# Minibinder design against a Campylobacter redoxin superfamily protein

Target sequence (possibly one domain of the protein): MKNLIFSLIFAFILIGCGNGSRHHMTLNDKNGFDTTYDTAKKELKIIGWDKPYMLFFFSTMCGACKSQVPIINELIKEYDGKIKIYGVMGDTTGYDGDIFTLKEKGISFMSTSAPKSVSYLSSVVGGVMGTPVTYIFDKNGKKIKQFLGLYPKSAFENELKLLLD

Starting binder, 77 residues: DYYDYFYNYFMEHADTPEELRFRRELFRAFMRVYRRYLREHGGRLEPRSFHRALREAPEVAPFLDFFGPFPGSLPPQ

In silico complex, binder last:
């Protein structure tokens, strides 16, 4: 029973076994995604993904976010297998409402909206005061770029090109 | 006070002169709203009312959509 939950090995390996170090997050993908966060190195790692990735923060009533989504969808298609993009929706209306919102906005990429998950990811990036905001992380989980506001596709491509050399 | 926190939030990762100018302009506008809010609220920052003040502030409205409180948006007092 207790061999998987409060193992001394976990306590010694995972500094801060609390909410800030490991999280499973799901909404519109049945498998979801897991992260670990190293607070000393400020590195957010996606379990099972060792390449660059992006976090896209948005809210349901955000007009600029609506304009950004098609660009994010194009990037996912263009960079398939080379990057991943994870959506973070800040204003949940419950599972069914959130699924409806994702479909209405044309969001098919893996997302989370659970308040604990949103708070965790917002804290990791240093707070989110307005949307849209998109973060690029390198293969080691180091935050390397913030796009604050609405950006054209080419802005993302310029950063990703440098990262994927 | 939160000057360094907000400065880093807005200025981090600005890579071009145009982006840097935009972020400086946004940061200055934000700080005018923040300082005015503090003066009007006894030096206290209440997250819901501050986000409303940001959403309605003409200084910042051209730059970003500030919808109600986004979880984890503000550091605790």
């Amino acid at each position: 029973m207790k061999n998987l939950i409060f193992s001394l090995i976990f306590a010694f390996i995972l500094i801060g076994c609390g909410n800030g170090s490991r999280h499973h997050m799901t909404l519109n993908d049945k498998n979801g995604f897991d992260t670990t966060y190293d607070t000393a190195k400020k590195e957010l790692k996606i379990i099972g993904w060792d390449k660059p990735y992006m976090l896209f923060f948005f809210s349901t009533m955000c007009g600029a976010c609506k304009s950004q989504v098609p660009i994010i969808n194009e990037l996912i298609k263009e960079y398939d297998g080379k990057i991943k993009i994870y959506g973070v929706m800040g204003d949940t209306t419950g599972y069914d409402g959130d699924i409806f919102t994702l479909k209405e906005k044309g969001i098919s990429f893996m997302s989370t909206s659970a308040p604990k998950s949103v708070s965790y990811l917002s804290s990791v990036v240093g707070g989110v005061m307005g949307t849209p905001v998109t973060y690029i992380f390198d293969k080691n989980g180091k935050k390397i770029k913030q796009f604050l506001g609405l950006y054209p596709k080419s802005a993302f491509e310029n950063e990703l090109k440098l990262l994927l050399d | 006070d939160y000057y360094d926190y907000f400065y880093n939030y807005f200025m981090e990762h600005a890579d071009t002169p145009e982006e840097l100018r935009f972020r400086r302009e946004l940061f200055r506008a934000f700080m005018r709203v923040y300082r005015r809010y503090l003066r009007e609220h006894g030096g206290r920052l209440e997250p819901r009312s501050f986000h409303r003040a940001l959403r309605e502030a003409p200084e910042v409205a051209p730059f970003l959509d500030f919808f109600g409180p986004f979880p984890g948006s503000l550091p605790p007092q």

The site spans the target's loop from Gly126 to Pro132, its strand from Ile144 to Leu148, and a patch around Phe57, Gly90 and Val118. The starting binder met it with two helices and their adjoining loops.

All structures and outcomes here came from computation, and none from experiment. Each candidate was made by replacing binder residues in the best design so far and was compared with that design.

## 1. Phe66Arg and Phe67Thr

In terms of predicted binding, Phe66Arg with Phe67Thr was an improvement over the starting design. The two loop phenylalanines had packed against target Met129, Gly130 and Met61. In their place, Arg66 made a backbone-to-backbone hydrogen bond with target Leu150, and Thr67 bonded to the backbone of target Thr131. Binder Phe70 also gained a backbone bond to target Met129. Polar pairing may suit this stretch of accessible backbone, though neither replacement was tried alone. Both were carried forward.

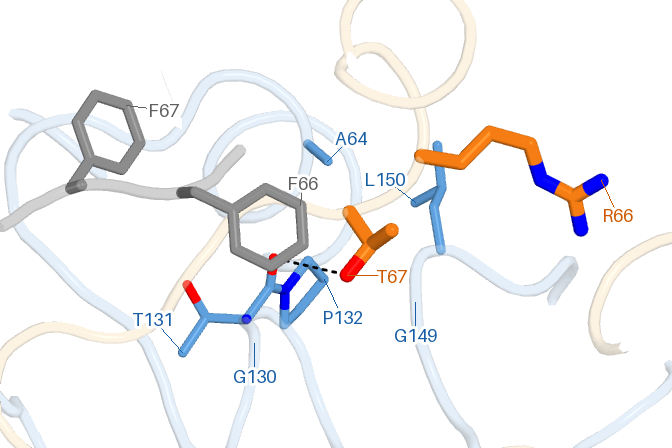
Phe66Arg and Phe67Thr near target Gly130, Thr131 and Leu150, with the old binder laid onto the new pose, old side chains gray, new ones orange and target residues blue. Throughout, dashed lines are the polar contacts of just the one model drawn; the description keeps to bonds found in a majority of the models.

## 2. Arg23Ser and Arg66His

Relative to the best design so far, Arg23Ser with Arg66His greatly weakened the predicted association, and no reliable pose emerged. Arg23, in the binder's second helix, had hydrogen-bonded to target Gln146, including its backbone, and rested against target Leu148. Serine is probably too short to do this, although the change at binder position 66 may also have contributed.

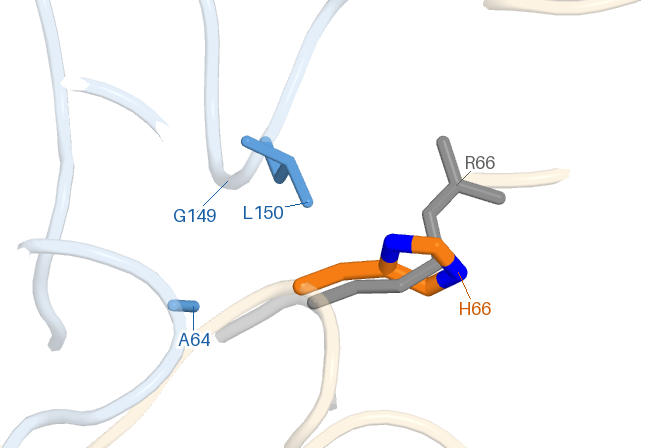
Arg66His with target Ala64, Gly149 and Leu150.

## 3. Arg23Tyr and Pro69Glu

The binder bearing Arg23Tyr and Pro69Glu fell far short of the best design so far in predicted binding and could not be placed with confidence. Tyrosine is large but lacks arginine's flexible reach and array of hydrogen-bond donors. Binder Pro69 had only grazed target Met129 and Gly130, but its ring may have helped shape the loop.

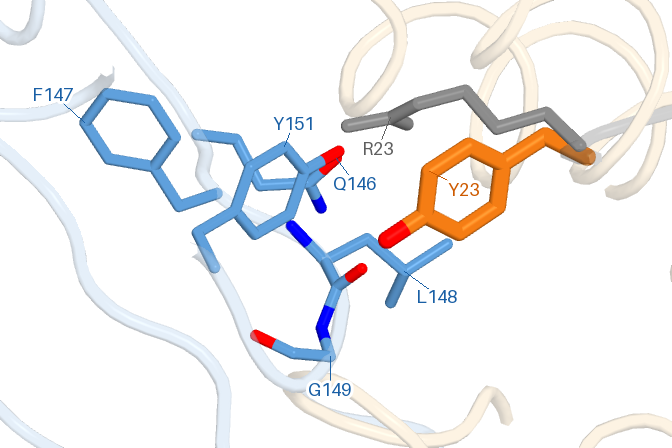
Arg23Tyr near target Gln146, Leu148 and Tyr151, with the variant laid onto the earlier design's pose.

## 4. Asp65Ile

Asp65Ile, compared with the best design so far, produced looser predicted binding. Both the old and new loop residues lay at the fringe of target Ala64 and Leu150, so isoleucine found little to pack against. Binder Glu19 lost its salt bridge to target Lys145, a distant effect that the local contacts did not explain.

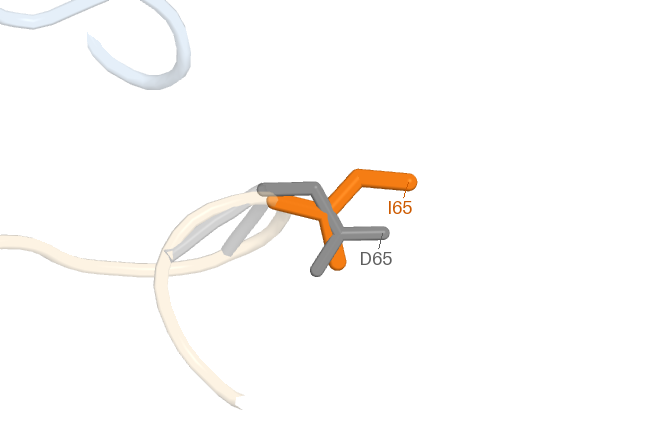
Asp65Ile, with no target residue close enough to be drawn.

## 5. Tyr9Asp and Arg23Asn

With Tyr9Asp and Arg23Asn made, the binder was expected to bind far worse, and its placement was uncertain. Tyr9, in the binder's first helix, had lain against target Val128, Met129 and Leu148 while hydrogen-bonding to the loop's backbone. A short, charged aspartate is a poor substitute on such a nonpolar surface, and asparagine lacks the reach of Arg23. Either could account for the decline.

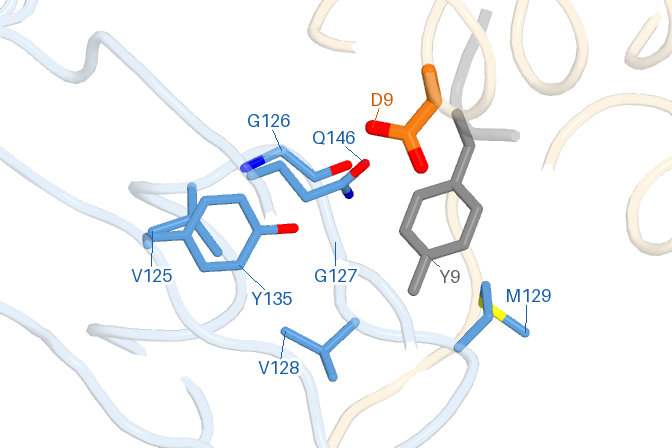
Tyr9Asp with target Val128, Met129 and Gln146.

## 6. Pro69Ile and Phe70Trp

For predicted binding, Pro69Ile with Phe70Trp was a step backward. Ile69 stayed peripheral, as the proline had been. Trp70 kept most of the phenylalanine's packing, including target Gly90, Val118 and Val128, and reached target Phe57. However, binder Ser73 lost its hydrogen bond to the backbone of target Val128. The larger ring or the missing proline may have disturbed the binder's loop.

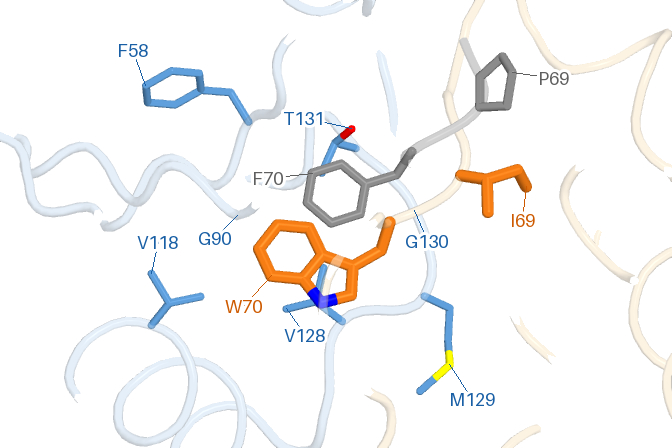
Pro69Ile and Phe70Trp with target Gly90, Val118, Val128 and Met129.

## 7. Phe6Tyr and Pro71Asp

Phe6Tyr with Pro71Asp did not appreciably alter the predicted association. In the binder's first helix, Tyr6 packed against target Met129 just as phenylalanine had. Asp71 gave up the proline's packing on target Ser59 and Asp91 and brought a like charge near the latter. A restored salt bridge between binder Glu12 and target Lys143 may have offset that cost. Neither replacement was kept.

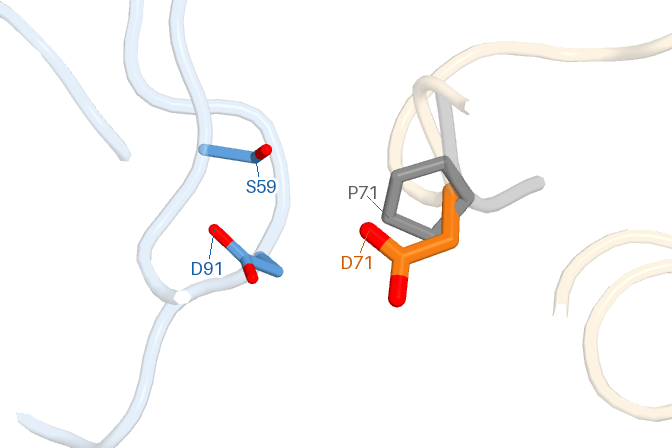
Pro71Asp with target Ser59 and Asp91.

## 8. Thr67Asp and Phe70Arg

The binder bearing Thr67Asp and Phe70Arg was predicted to perform far below the best design so far, with no dependable pose. Aspartate lacks the hydroxyl with which Thr67 could donate a bond to the backbone of target Thr131. Arginine introduced charge where Phe70 had sat against target Val118 and Val128. Both changes plausibly hurt.

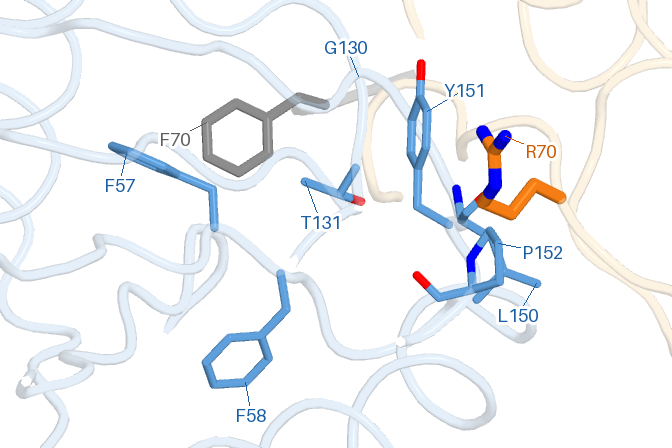
Phe70Arg near target Phe57, Phe58 and Thr131, with the variant laid onto the earlier design's pose.

## 9. His13Gln and Gly68Tyr

His13Gln with Gly68Tyr produced much looser predicted binding. Gln13, just past the binder's first helix, still touched target Gln146 but lost the histidine's packing and backbone bond with target Lys145. Tyr68 added packing on target Met61 and Cys62, yet the pose shifted, and binder Tyr5 and Tyr9 lost their backbone partners at target Gly126 and Met129. The new bulk may have been accommodated at the expense of existing contacts.

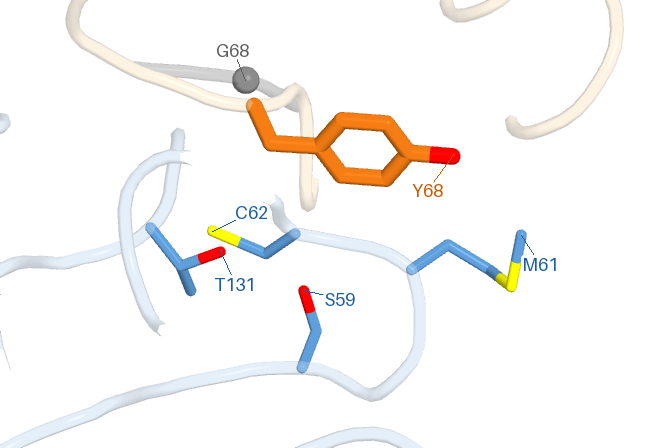
Gly68Tyr with target Met61, Cys62 and Thr131.

## 10. Phe22His and Arg23Asp

Once Phe22His and Arg23Asp were made, the binder was expected to bind much worse, and no convincing pose was found. Binder Phe22 had only skimmed target Leu148. The likelier cause was Asp23, which is short and cannot donate arginine's hydrogen bonds to target Gln146, though the pairing left this unproven.

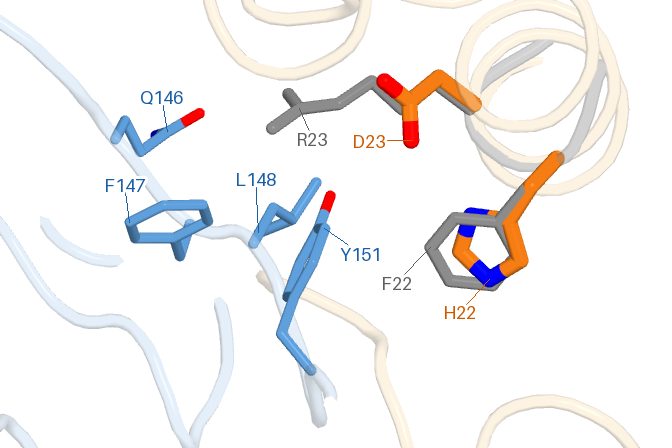
Phe22His and Arg23Asp near target Gln146 and Leu148, with the variant laid onto the earlier design's pose.

## 11. His13Tyr and Leu64Asn

In terms of predicted binding, His13Tyr with Leu64Asn was an improvement. Tyr13 kept the backbone bond to target Lys145 and extended its packing along the target strand from Lys143 to Gln146. A broad ring can rest on the aliphatic portions of lysine side chains, which may explain the gain. Asn64, like the leucine, hardly reached target Ala64, but an effect on the binder's loop could not be excluded. Both replacements were carried forward.

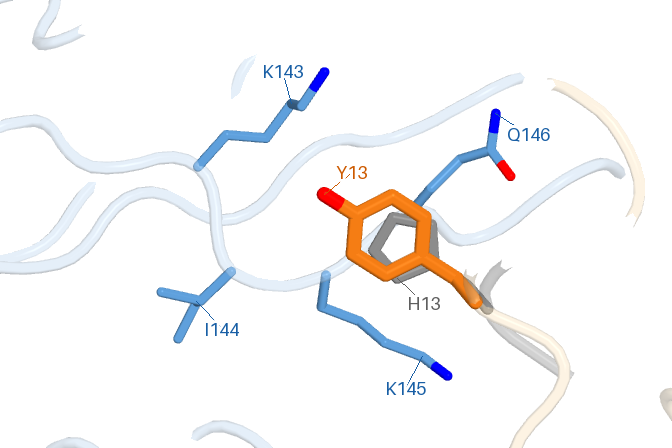
His13Tyr with target Lys143, Ile144, Lys145 and Gln146.

## 12. Phe70Glu

Relative to the best design so far, Phe70Glu weakened the predicted association. Phe70 had packed among target Phe57, Gly90, Val118 and Val128 through Thr131, with a backbone bond to target Met129. Glu70 lost all of this and touched only target Ser59. This lone replacement suggested that the largely nonpolar patch favors a hydrophobic ring over a charge.

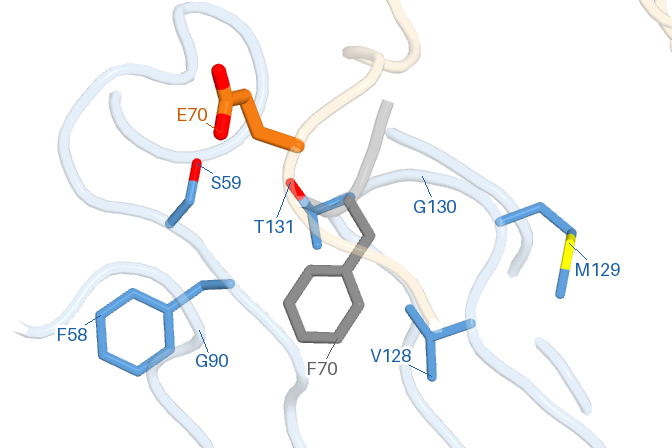
Phe70Glu with target Ser59, Gly90, Val128 and Met129.

## 13. Asp65Ile

The binder bearing Asp65Ile, now alongside Tyr13 and Asn64, far outperformed the best design so far in predicted binding. The pose shifted, and Ile65 packed against target Gly130 and Leu148, which the aspartate had not reached. Binder Arg66 left target Leu150, settled against target Met61 and Cys62, and hydrogen-bonded to the Met61 backbone. Binder Tyr9 gave up its contact with target Leu148.

The same replacement had lowered predicted binding in candidate 4. The intervening changes, perhaps the neighboring Asn64, apparently allowed an arrangement in which isoleucine had a nonpolar partner. Ile65 was carried forward.

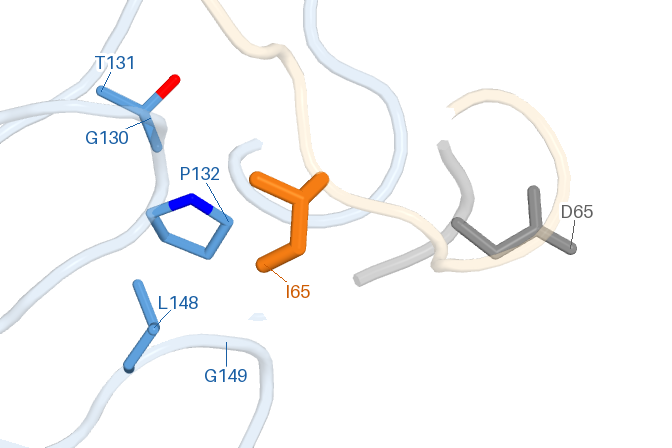
Asp65Ile near target Gly130 and Leu148, with the old binder laid onto the new pose.

## 14. Ser73Trp

Ser73Trp, compared with the best design so far, produced much looser predicted binding. Trp73 still touched target Gly127 but lost the serine's hydrogen bond to the backbone of target Val128. Binder Tyr9 and Gly68 also lost contacts with that target loop. The position appeared to suit a small hydroxyl side chain that lets the two loops lie close together.

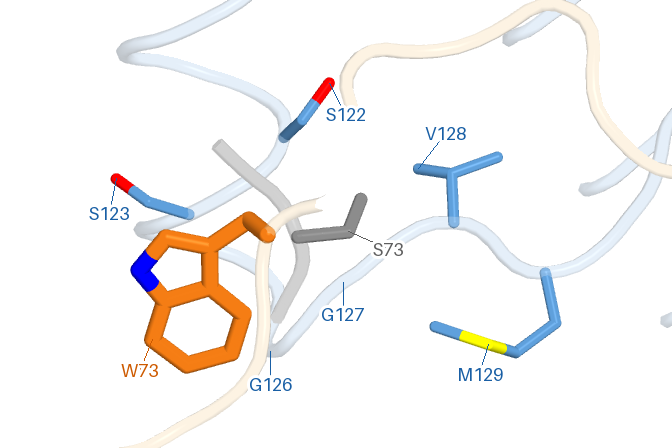
Ser73Trp with target Gly126, Gly127 and Val128.

## 15. Tyr5Leu and Pro71Asn

With Tyr5Leu and Pro71Asn, the binder was expected to bind far worse. Tyr5 had hydrogen-bonded to the backbone of target Gly126 and packed on target Met129, while Pro71 had rested on target Ser119. Neither new residue held a stable contact. Since aspartate at position 71 had been tolerated in candidate 7, losing the tyrosine was the likelier cause, although that comparison involved an earlier pose.

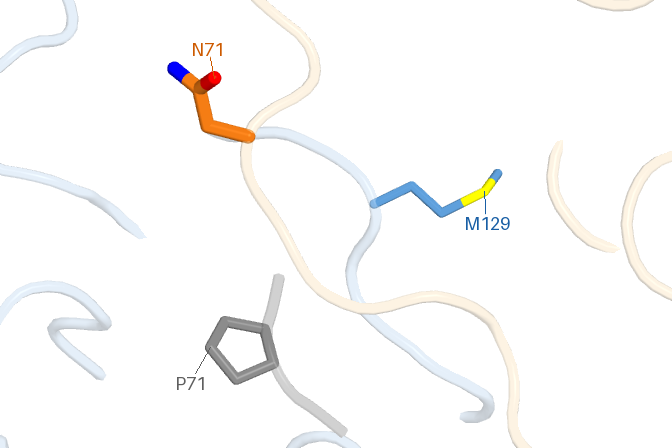
Pro71Asn near target Met129, with the old binder laid onto the new pose.

## 16. Asp15Glu and Gly68Ala

For predicted binding, Asp15Glu with Gly68Ala was a large step backward. Glu15 kept the salt bridge to target Lys145 and the unfavorable proximity to target Glu159, and Ala68 kept the backbone bond to target Met129. The contacts did not explain the decline. The binder's loop may need glycine's conformational freedom, which would also fit candidate 9.

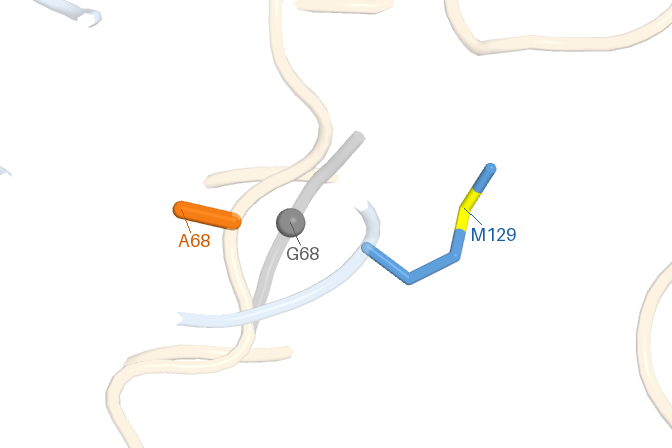
Gly68Ala with target Met129.

## 17. Arg23Lys and Ile65Ser

Arg23Lys with Ile65Ser greatly weakened the predicted association. Lys23 still hydrogen-bonded to target Gln146 but no longer to its backbone, suggesting that positive charge alone could not stand in for arginine. Ser65 lost the packing on target Gly130 and Leu148. The pose shifted, and binder Arg66 came away from target Met61 and Cys62, undoing contacts gained in candidate 13.

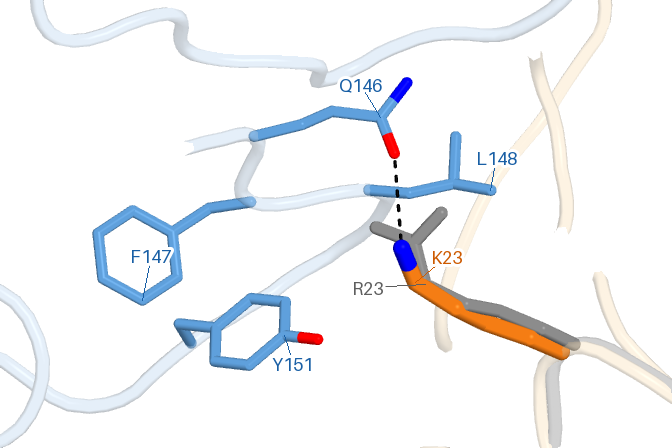
Arg23Lys with target Gln146, Leu148 and Tyr151.

## 18. Leu26Asp and Arg66Gln

The binder bearing Leu26Asp and Arg66Gln was predicted to fall well behind the best design so far. Gln66 retained none of the arginine's contacts with target Met61, Cys62 and Thr131, and binder Ile65 lost its packing on target Leu148. Leu26 had only brushed that target leucine, but aspartate may have destabilized the binder's second helix. The two effects could not be separated.

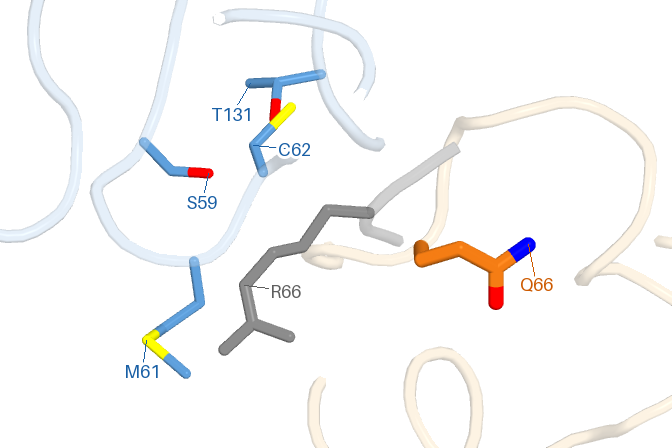
Arg66Gln with target Met61, Cys62 and Thr131.

## The resulting design

Candidate 13 was the best overall. It carried His13Tyr, Leu64Asn, Asp65Ile, Phe66Arg and Phe67Thr, had a confidently modelled interface, and was predicted to bind far better than the starting design.

Final sequence: DYYDYFYNYFMEYADTPEELRFRRELFRAFMRVYRRYLREHGGRLEPRSFHRALREAPEVAPFNIRTGPFPGSLPPQ

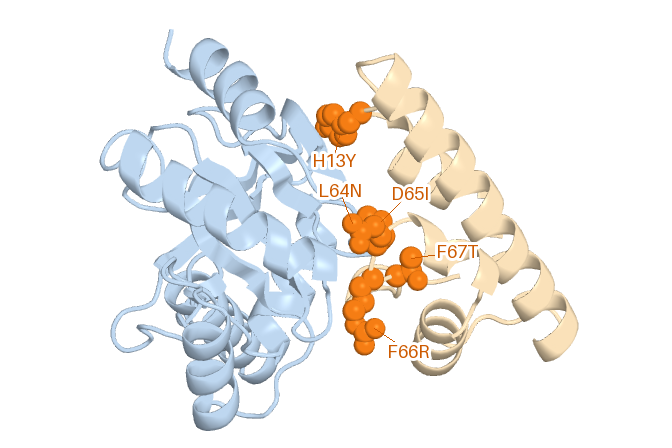
The final complex, with the target pale blue, the binder pale orange and the side chains that differ from the start as orange spheres.

## What this target wants from a binder

Around target Met129, the predictions favor aromatic packing combined with hydrogen bonds to the loop's backbone. Binder Tyr5 and Tyr9 supplied both, supported by packing from Phe6, Phe30 and Leu74. Binder position 70 favors phenylalanine against target Phe57, Val118 and Val128, and position 73 a small donor such as serine.

Along the target strand, the predictions favor tyrosine at binder position 13, acidic residues at 15 and 19 for target Lys145, and arginine at 23 for target Gln146. Every candidate lacking Arg23 was predicted to bind far worse, though each also carried another replacement.

In the binder's loop, they favor isoleucine at 65, provided it can reach target Leu148, along with arginine at 66 beside target Met61 and Cys62, and glycine at 68. They disfavor charge at 70, bulk at 73 and, less certainly, any side chain at 68 or loss of the tyrosines at 5 and 9.